How can a binder grip a surface where small hydrophobic side chains lie among charged ones? Covering the former is favorable, but burying a charge costs energy unless a partner replaces the lost water. That is the problem on this UspA domain-containing protein from Actinomycetes.

Target: MNGAFESTVERFGPPRHHTGRAILAGVDGSDTAMRAAAFAFGMARREGGRLIVAFVCRPSLGPAVAATVELDTAARLYEELREQIRAAAEELEVPVSFLKTFGDPYTALRDTADRSQVDTVVVGASQQAGHRFAGSVATKLIRTGHWPVLVVP

Starting nanobody: QLQLVESGGGLVQAGGSLRLSCTASGFGYDMGWFRQGPGKEREFVASIDLIEDRTNYADSVKGRFTISRDNAKNTLYLQMNSLKSEDTAVYYCAAARGYYSRGLNRPEQYDYWGKGTRVTVSS

Predicted complex (target, then binder):
Amino acid sequence: MNGAFESTVERFGPPRHHTGRAILAGVDGSDTAMRAAAFAFGMARREGGRLIVAFVCRPSLGPAVAATVELDTAARLYEELREQIRAAAEELEVPVSFLKTFGDPYTALRDTADRSQVDTVVVGASQQAGHRFAGSVATKLIRTGHWPVLVVP
Amino acid sequence: QLQLVESGGGLVQAGGSLRLSCTASGFGYDMGWFRQGPGKEREFVASIDLIEDRTNYADSVKGRFTISRDNAKNTLYLQMNSLKSEDTAVYYCAAARGYYSRGLNRPEQYDYWGKGTRVTVSS
Repeated sequence: MNGAFESTVERFGPPRHHTGRAILAGVDGSDTAMRAAAFAFGMARREGGRLIVAFVCRPSLGPAVAATVELDTAARLYEELREQIRAAAEELEVPVSFLKTFGDPYTALRDTADRSQVDTVVVGASQQAGHRFAGSVATKLIRTGHWPVLVVP
Repeated sequence: QLQLVESGGGLVQAGGSLRLSCTASGFGYDMGWFRQGPGKEREFVASIDLIEDRTNYADSVKGRFTISRDNAKNTLYLQMNSLKSEDTAVYYCAAARGYYSRGLNRPEQYDYWGKGTRVTVSS
């Protein structure tokens, strides 16, 4: 049982401007979340802004061995996503802060958005029974009402 | 356990400059500088956040001090220019786990502290 993990940040692309437009995208490796990230890259590029991409890991509440396996899986997923985000940031010349953090996805995205004073939060729509609905994280962010929330199908 | 080691303190003449460094044994923290002068309580100097290196400064040092970090070296810096006798203090490096949304200007927001480095500004 390891309930506390250190967050990490890697920076890609050109130097950031702290006074420009800021966009937060949440990613978990799903196709929907990755389409949301791609949309966020386009927004940031068109607006001359910067992008924060947050990968939120949920630590296991099970035995220590099971928690270690889940952390290894998250680390492998992080590395795959990291390379895709790095390449996009460099190709599109968008300043990116790539955050790996732990905990509840809504709480992590809310806190990140507040701390970076983002202008827009971008998340993927969930898929259920062949329809696209806002997921529970997206719904909570919208109801918090602190930022425009863009839900990408 | 994160360990923080400050360096670069010393004696400097008023109007002079000094650069403090803080080497961290770990990565992934919001960072700050605090100071404690003779007979005074510990006070905030500057902070820099984990996610975007957004900075905050005490009014008494704005325009004279610059906080920065080198994530590749796990090192936090404080560039102190136009030093005054009022800047005489022990300077402390501090780190927070990043659970706080704003400010980073109160000592209770920080989880780890260095032992300090002394700066003396002479007339």

Numbering is sequential along each chain, without an antibody scheme. All structures and binding changes here are computed, and none is measured. Each step edits the baseline, the best design so far.

## Step 1

Problem: What happens when L50W enlarges one side chain in the binder's CDR2 loop and I51V trims its neighbor?

Solution: Predicted affinity decreases. In the baseline, Leu50 rests against target Ser7 and Val9, and Ile51 against target Ile52, Leu99 and Thr112. The variant cannot be placed reliably, so crowding by tryptophan is only a guess.

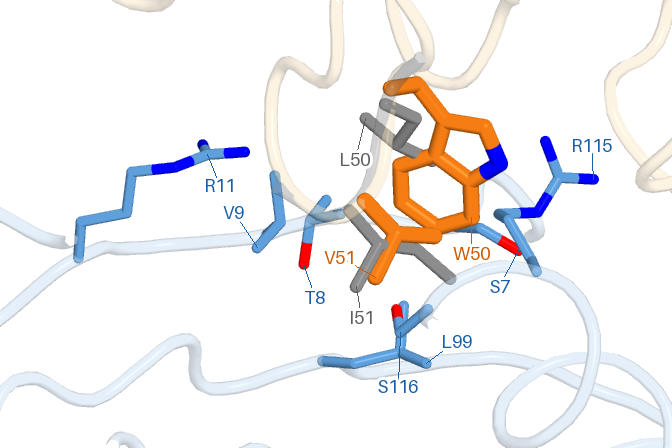
L50W and I51V near target Val9, Arg11 and Leu99, with old side chains gray, new ones orange and target residues blue. Throughout, dashed lines are the polar contacts of just the one model drawn; only those that persist from model to model count as bonds in the text.

## Step 2

Problem: How does the binder fare without two aromatic rings, through F27N in CDR1 and Y99P in CDR3?

Solution: Predicted binding is improved, and both edits carry forward. Asn27, like Phe27, only grazes the target. Tyr99 has no consistent partner, whereas Pro99 brushes target residues including Thr101 and Thr112. Binder Leu104 also settles against target Arg115. Proline may shape the loop favorably, but neither edit is isolated.

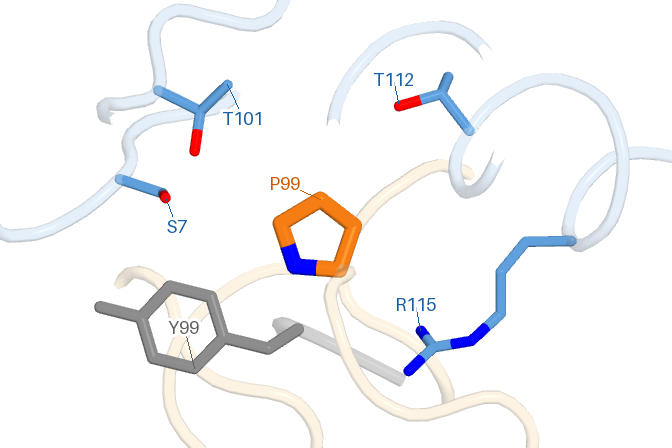
Y99P near target Ser7, Thr101, Thr112 and Arg115, with the old binder overlaid on the new pose.

## Step 3

Problem: What if D53T removes a negative charge from CDR2 while S101E adds one to CDR3?

Solution: Predicted affinity is far lower. Asp53 forms salt bridges with target Arg11 and Arg16, which threonine cannot make, and the Ser101 backbone hydrogen-bonds to target Arg115. Lost charge pairing is plausible, though the variant's placement is uncertain.

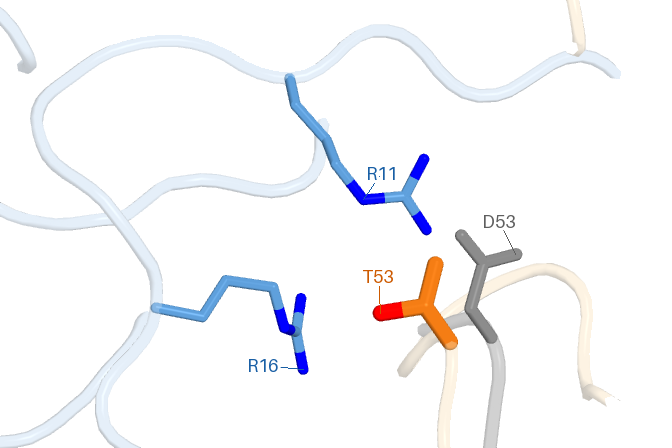
D53T beside target Arg11 and Arg16.

## Step 4

Problem: I51A shortens a side chain and Y100F deletes a hydroxyl. What follows?

Solution: The modelled interface deteriorates sharply, leaving no dependable pose. Alanine probably cannot fill Ile51's place against target Ile52, Thr112 and Arg115. Phenylalanine cannot reproduce Tyr100's hydrogen bond to the target Phe102 backbone.

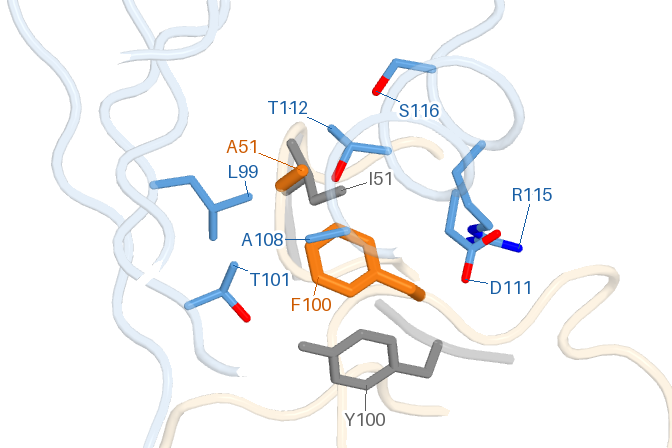
I51A and Y100F near target Leu99, Thr101, Thr112 and Arg115.

## Step 5

Problem: What comes of making one CDR2 residue polar with I51S and the next neutral with E52Q?

Solution: Predicted binding is greatly reduced, and the binder's position becomes unclear. Serine lacks Ile51's hydrophobic bulk. Glutamine keeps Glu52's length but not the charge that pairs with target Arg50. Either loss could be responsible.

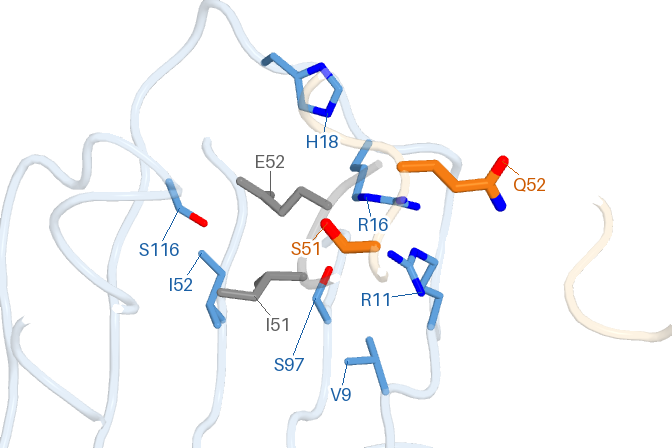
I51S and E52Q near target Val9, His18 and Ser116, with the variant overlaid on the earlier pose.

## Step 6

Problem: What do a longer CDR1 acid, D30E, and a smaller CDR3 ring, Y100H, do together?

Solution: Predicted affinity increases, giving a new baseline. Glu30 keeps the salt bridge to target Arg115. His100 exchanges tyrosine's bond to target Phe102 for backbone and side-chain hydrogen bonds to that same arginine, which may explain the gain. Elsewhere, binder Asn27 replaces Tyr29 as a partner of target Glu6, and binder Ser101 meets target Asp114.

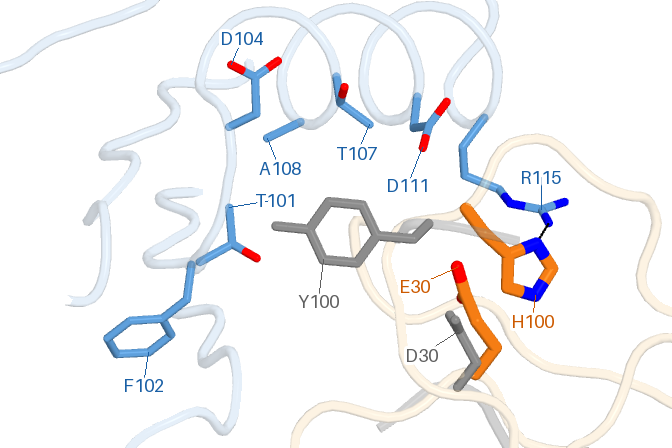
D30E and Y100H near target Phe102, Asp111 and Arg115.

## Step 7

Problem: How does CDR2 respond to a large ring, I51W, beside a shorter acid, E52D?

Solution: Predicted affinity decreases steeply, with no trustworthy pose. Tryptophan may overfill Ile51's space beside target Ile52. Aspartate keeps the charge but may not reach target Arg50 and Ser116 as Glu52 does.

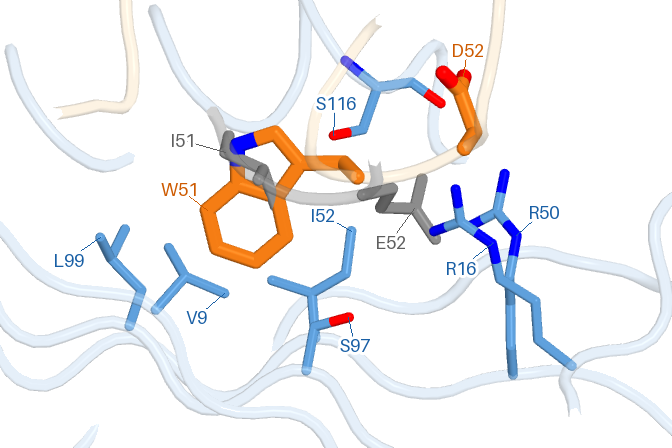
I51W and E52D near target Arg50, Ile52, Leu99 and Ser116.

## Step 8

Problem: Suppose D53G removes a side chain and H100Y restores the original tyrosine. What then?

Solution: Predicted binding is much reduced. Glycine cannot keep Asp53's salt bridge to target Arg11, and tyrosine may forfeit His100's bonds to target Arg115. Without a reliable structure, these explanations remain inferences.

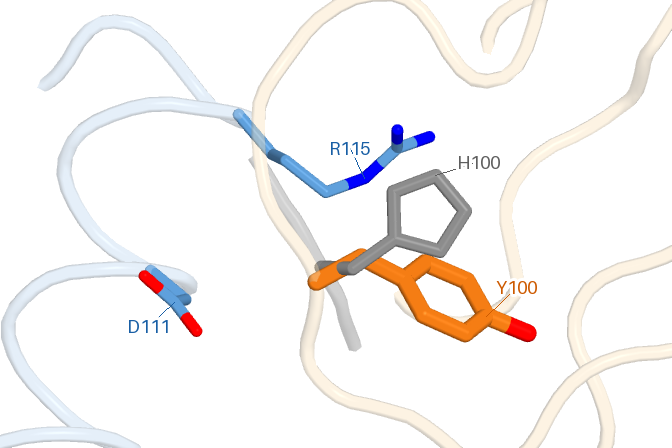
H100Y beside target Asp111 and Arg115.

## Step 9

Problem: What does E52D do when paired with L104N in CDR3?

Solution: Predicted affinity is much lower, and no clear pose emerges. The shorter acid may again miss target Arg50, while polar asparagine may poorly replace Leu104 against target Arg115.

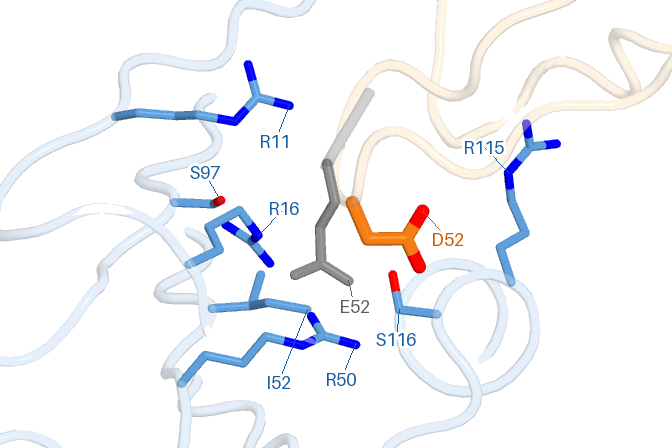
E52D near target Arg50, Ile52 and Ser116.

## Step 10

Problem: D49N neutralizes a CDR2 acid, and P99F puts an aromatic ring into CDR3. Which way does the prediction move?

Solution: The modelled interface deteriorates severely. In the baseline, Asp49 lies against target Arg115, and Pro99 skims target Leu99, Ala108 and their neighbors. Lost charge, added bulk or a reshaped loop could each matter, but the variant's pose is too uncertain to tell.

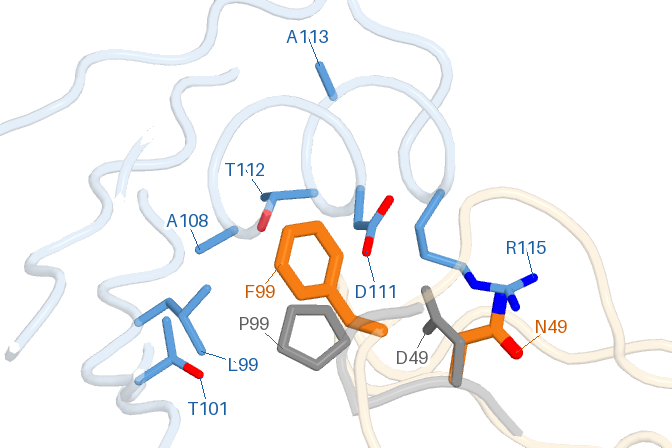
D49N and P99F near target Leu99, Thr112 and Arg115, with the variant overlaid on the earlier pose.

## Step 11

Problem: What results from adding a positive charge with N27K and removing a ring with H100S?

Solution: Predicted affinity is higher, and both edits join the baseline. Lys27 keeps the backbone hydrogen bond to target Glu6 and now also leans against that residue, perhaps helped by their opposite charges. Ser100 loses histidine's side-chain bond to target Arg115 but keeps the backbone one, suggesting that the ring is dispensable. Binder Glu30 gains packing against the same arginine.

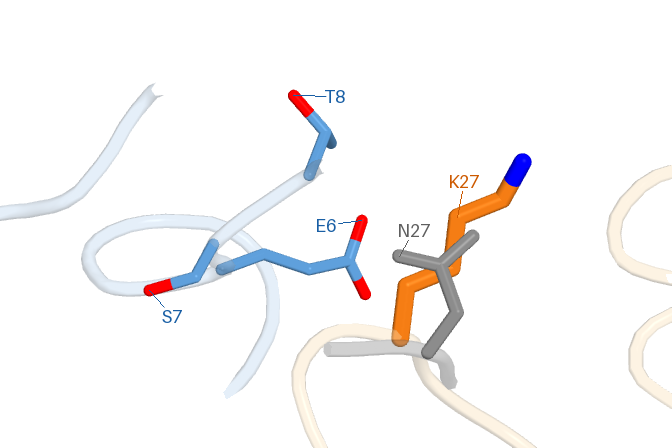
N27K beside target Glu6, Ser7 and Thr8.

## Step 12

Problem: How does D53T fare alongside S100N?

Solution: Predicted binding is strongly reduced. Thr53 trades the salt bridge with target Arg11 for a hydrogen bond to target Arg16, and binder Ile51 and Glu52 lose some packing partners. Asn100 adds a bond to target Arg115, so the missing charge seems the likelier cause.

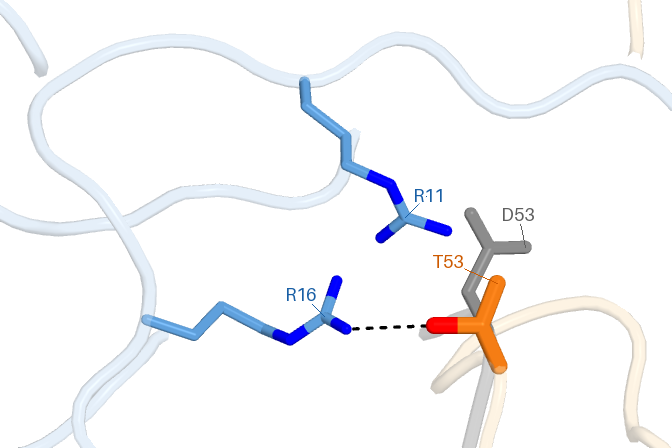
D53T with target Arg11 and Arg16.

## Step 13

Problem: What if E52F and R54S remove two opposite charges from CDR2?

Solution: Predicted affinity decreases greatly, and the binder has no convincing placement. Arg54 sits near the like-charged target Arg50, but it also touches and hydrogen-bonds to target His18. Any relief from repulsion is probably outweighed by losing those contacts or Glu52's salt bridge.

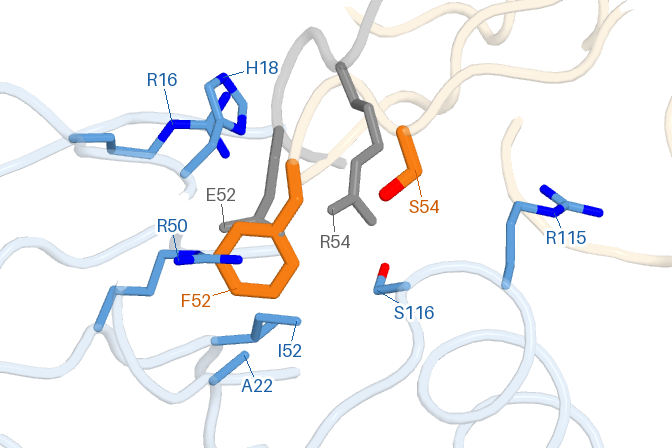
E52F and R54S near target His18, Arg50 and Ser116.

## Step 14

Problem: E52G strips a side chain from CDR2 while S100Y enlarges one in CDR3. What is the net effect?

Solution: The modelled interface deteriorates greatly. Of Glu52's contacts, Gly52 retains only the backbone bond to target Arg16, and Tyr100 loses serine's backbone bond to target Arg115. Binder Asp53 picks up target Arg16, Arg50 and Ser116, apparently without making up the difference.

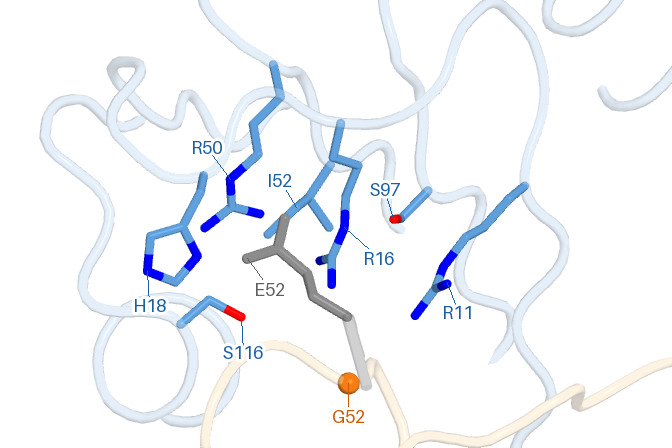
E52G near target Arg16, His18, Arg50 and Ser116.

## Step 15

Problem: What happens when G26P stiffens CDR1 and R54Y swaps a charge for a ring?

Solution: Predicted affinity is far lower. Tyr54 still touches target His18 but loses the hydrogen bond to its backbone. Pro26 gives up glycine's faint contact with target Glu6, and binder Lys27 loses its backbone bond there, perhaps because proline distorts the loop.

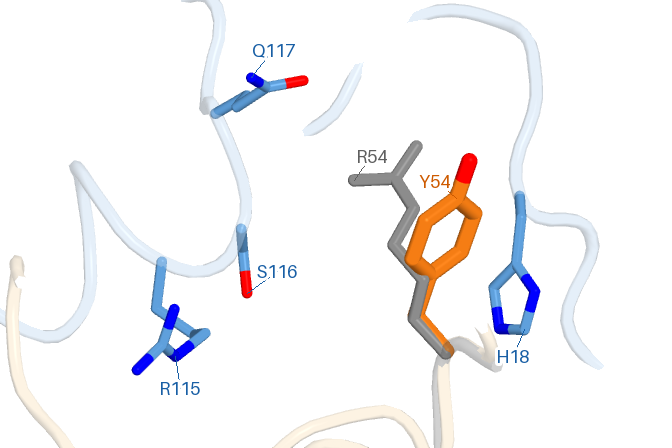
R54Y near target His18, Ser116 and Gln117.

## Step 16

Problem: K27F restores the original phenylalanine, and I51V removes a single carbon. How do they fare?

Solution: Predicted binding is sharply reduced. Phe27 loses lysine's backbone bond and packing at target Glu6, and binder Gly28 loses its bond to target Ser7. Val51 keeps all of isoleucine's partners, which points toward CDR1, although valine may also fit less snugly.

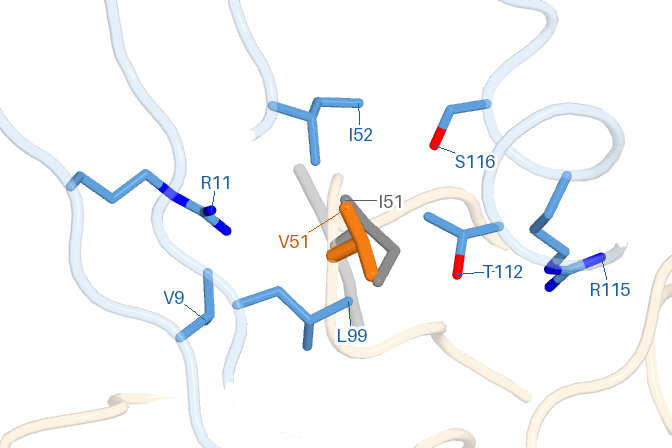
I51V near target Ile52, Leu99 and Thr112.

## The design and its lessons

The best design comes from step 11. It carries F27K, D30E, Y99P and Y100S relative to the start, and its predicted affinity is far higher.

Final nanobody: QLQLVESGGGLVQAGGSLRLSCTASGKGYEMGWFRQGPGKEREFVASIDLIEDRTNYADSVKGRFTISRDNAKNTLYLQMNSLKSEDTAVYYCAAARGPSSRGLNRPEQYDYWGKGTRVTVSS

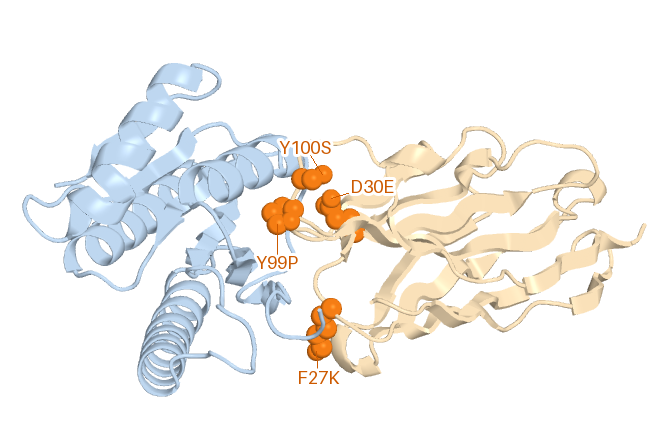
The whole final complex, with the target pale blue, the binder pale orange and side chains that differ from the start as orange spheres.

Because the edits come in pairs, single-position preferences are inferences. The predictions favor an intact CDR2: Leu50 against target Val9, a medium-sized hydrophobic Ile51 against target Ile52, Leu99 and Thr112, and two acids, the long Glu52 for target Arg50 and Asp53 for target Arg11. Binder Arg54 adds a hold on target His18.

They also favor surrounding target Arg115 with the binder's acidic Glu30 and Asp49, hydrophobic Leu104 and CDR3 backbone, with a compact Pro99 and a small Ser100 in that loop. In CDR1, they favor Lys27 and Gly28 making backbone bonds to target Glu6 and Ser7.

The predictions argue against neutralizing the CDR2 acids, shortening Glu52, resizing Ile51, stiffening Gly26, or placing large aromatic side chains at binder positions 27, 99 and 100.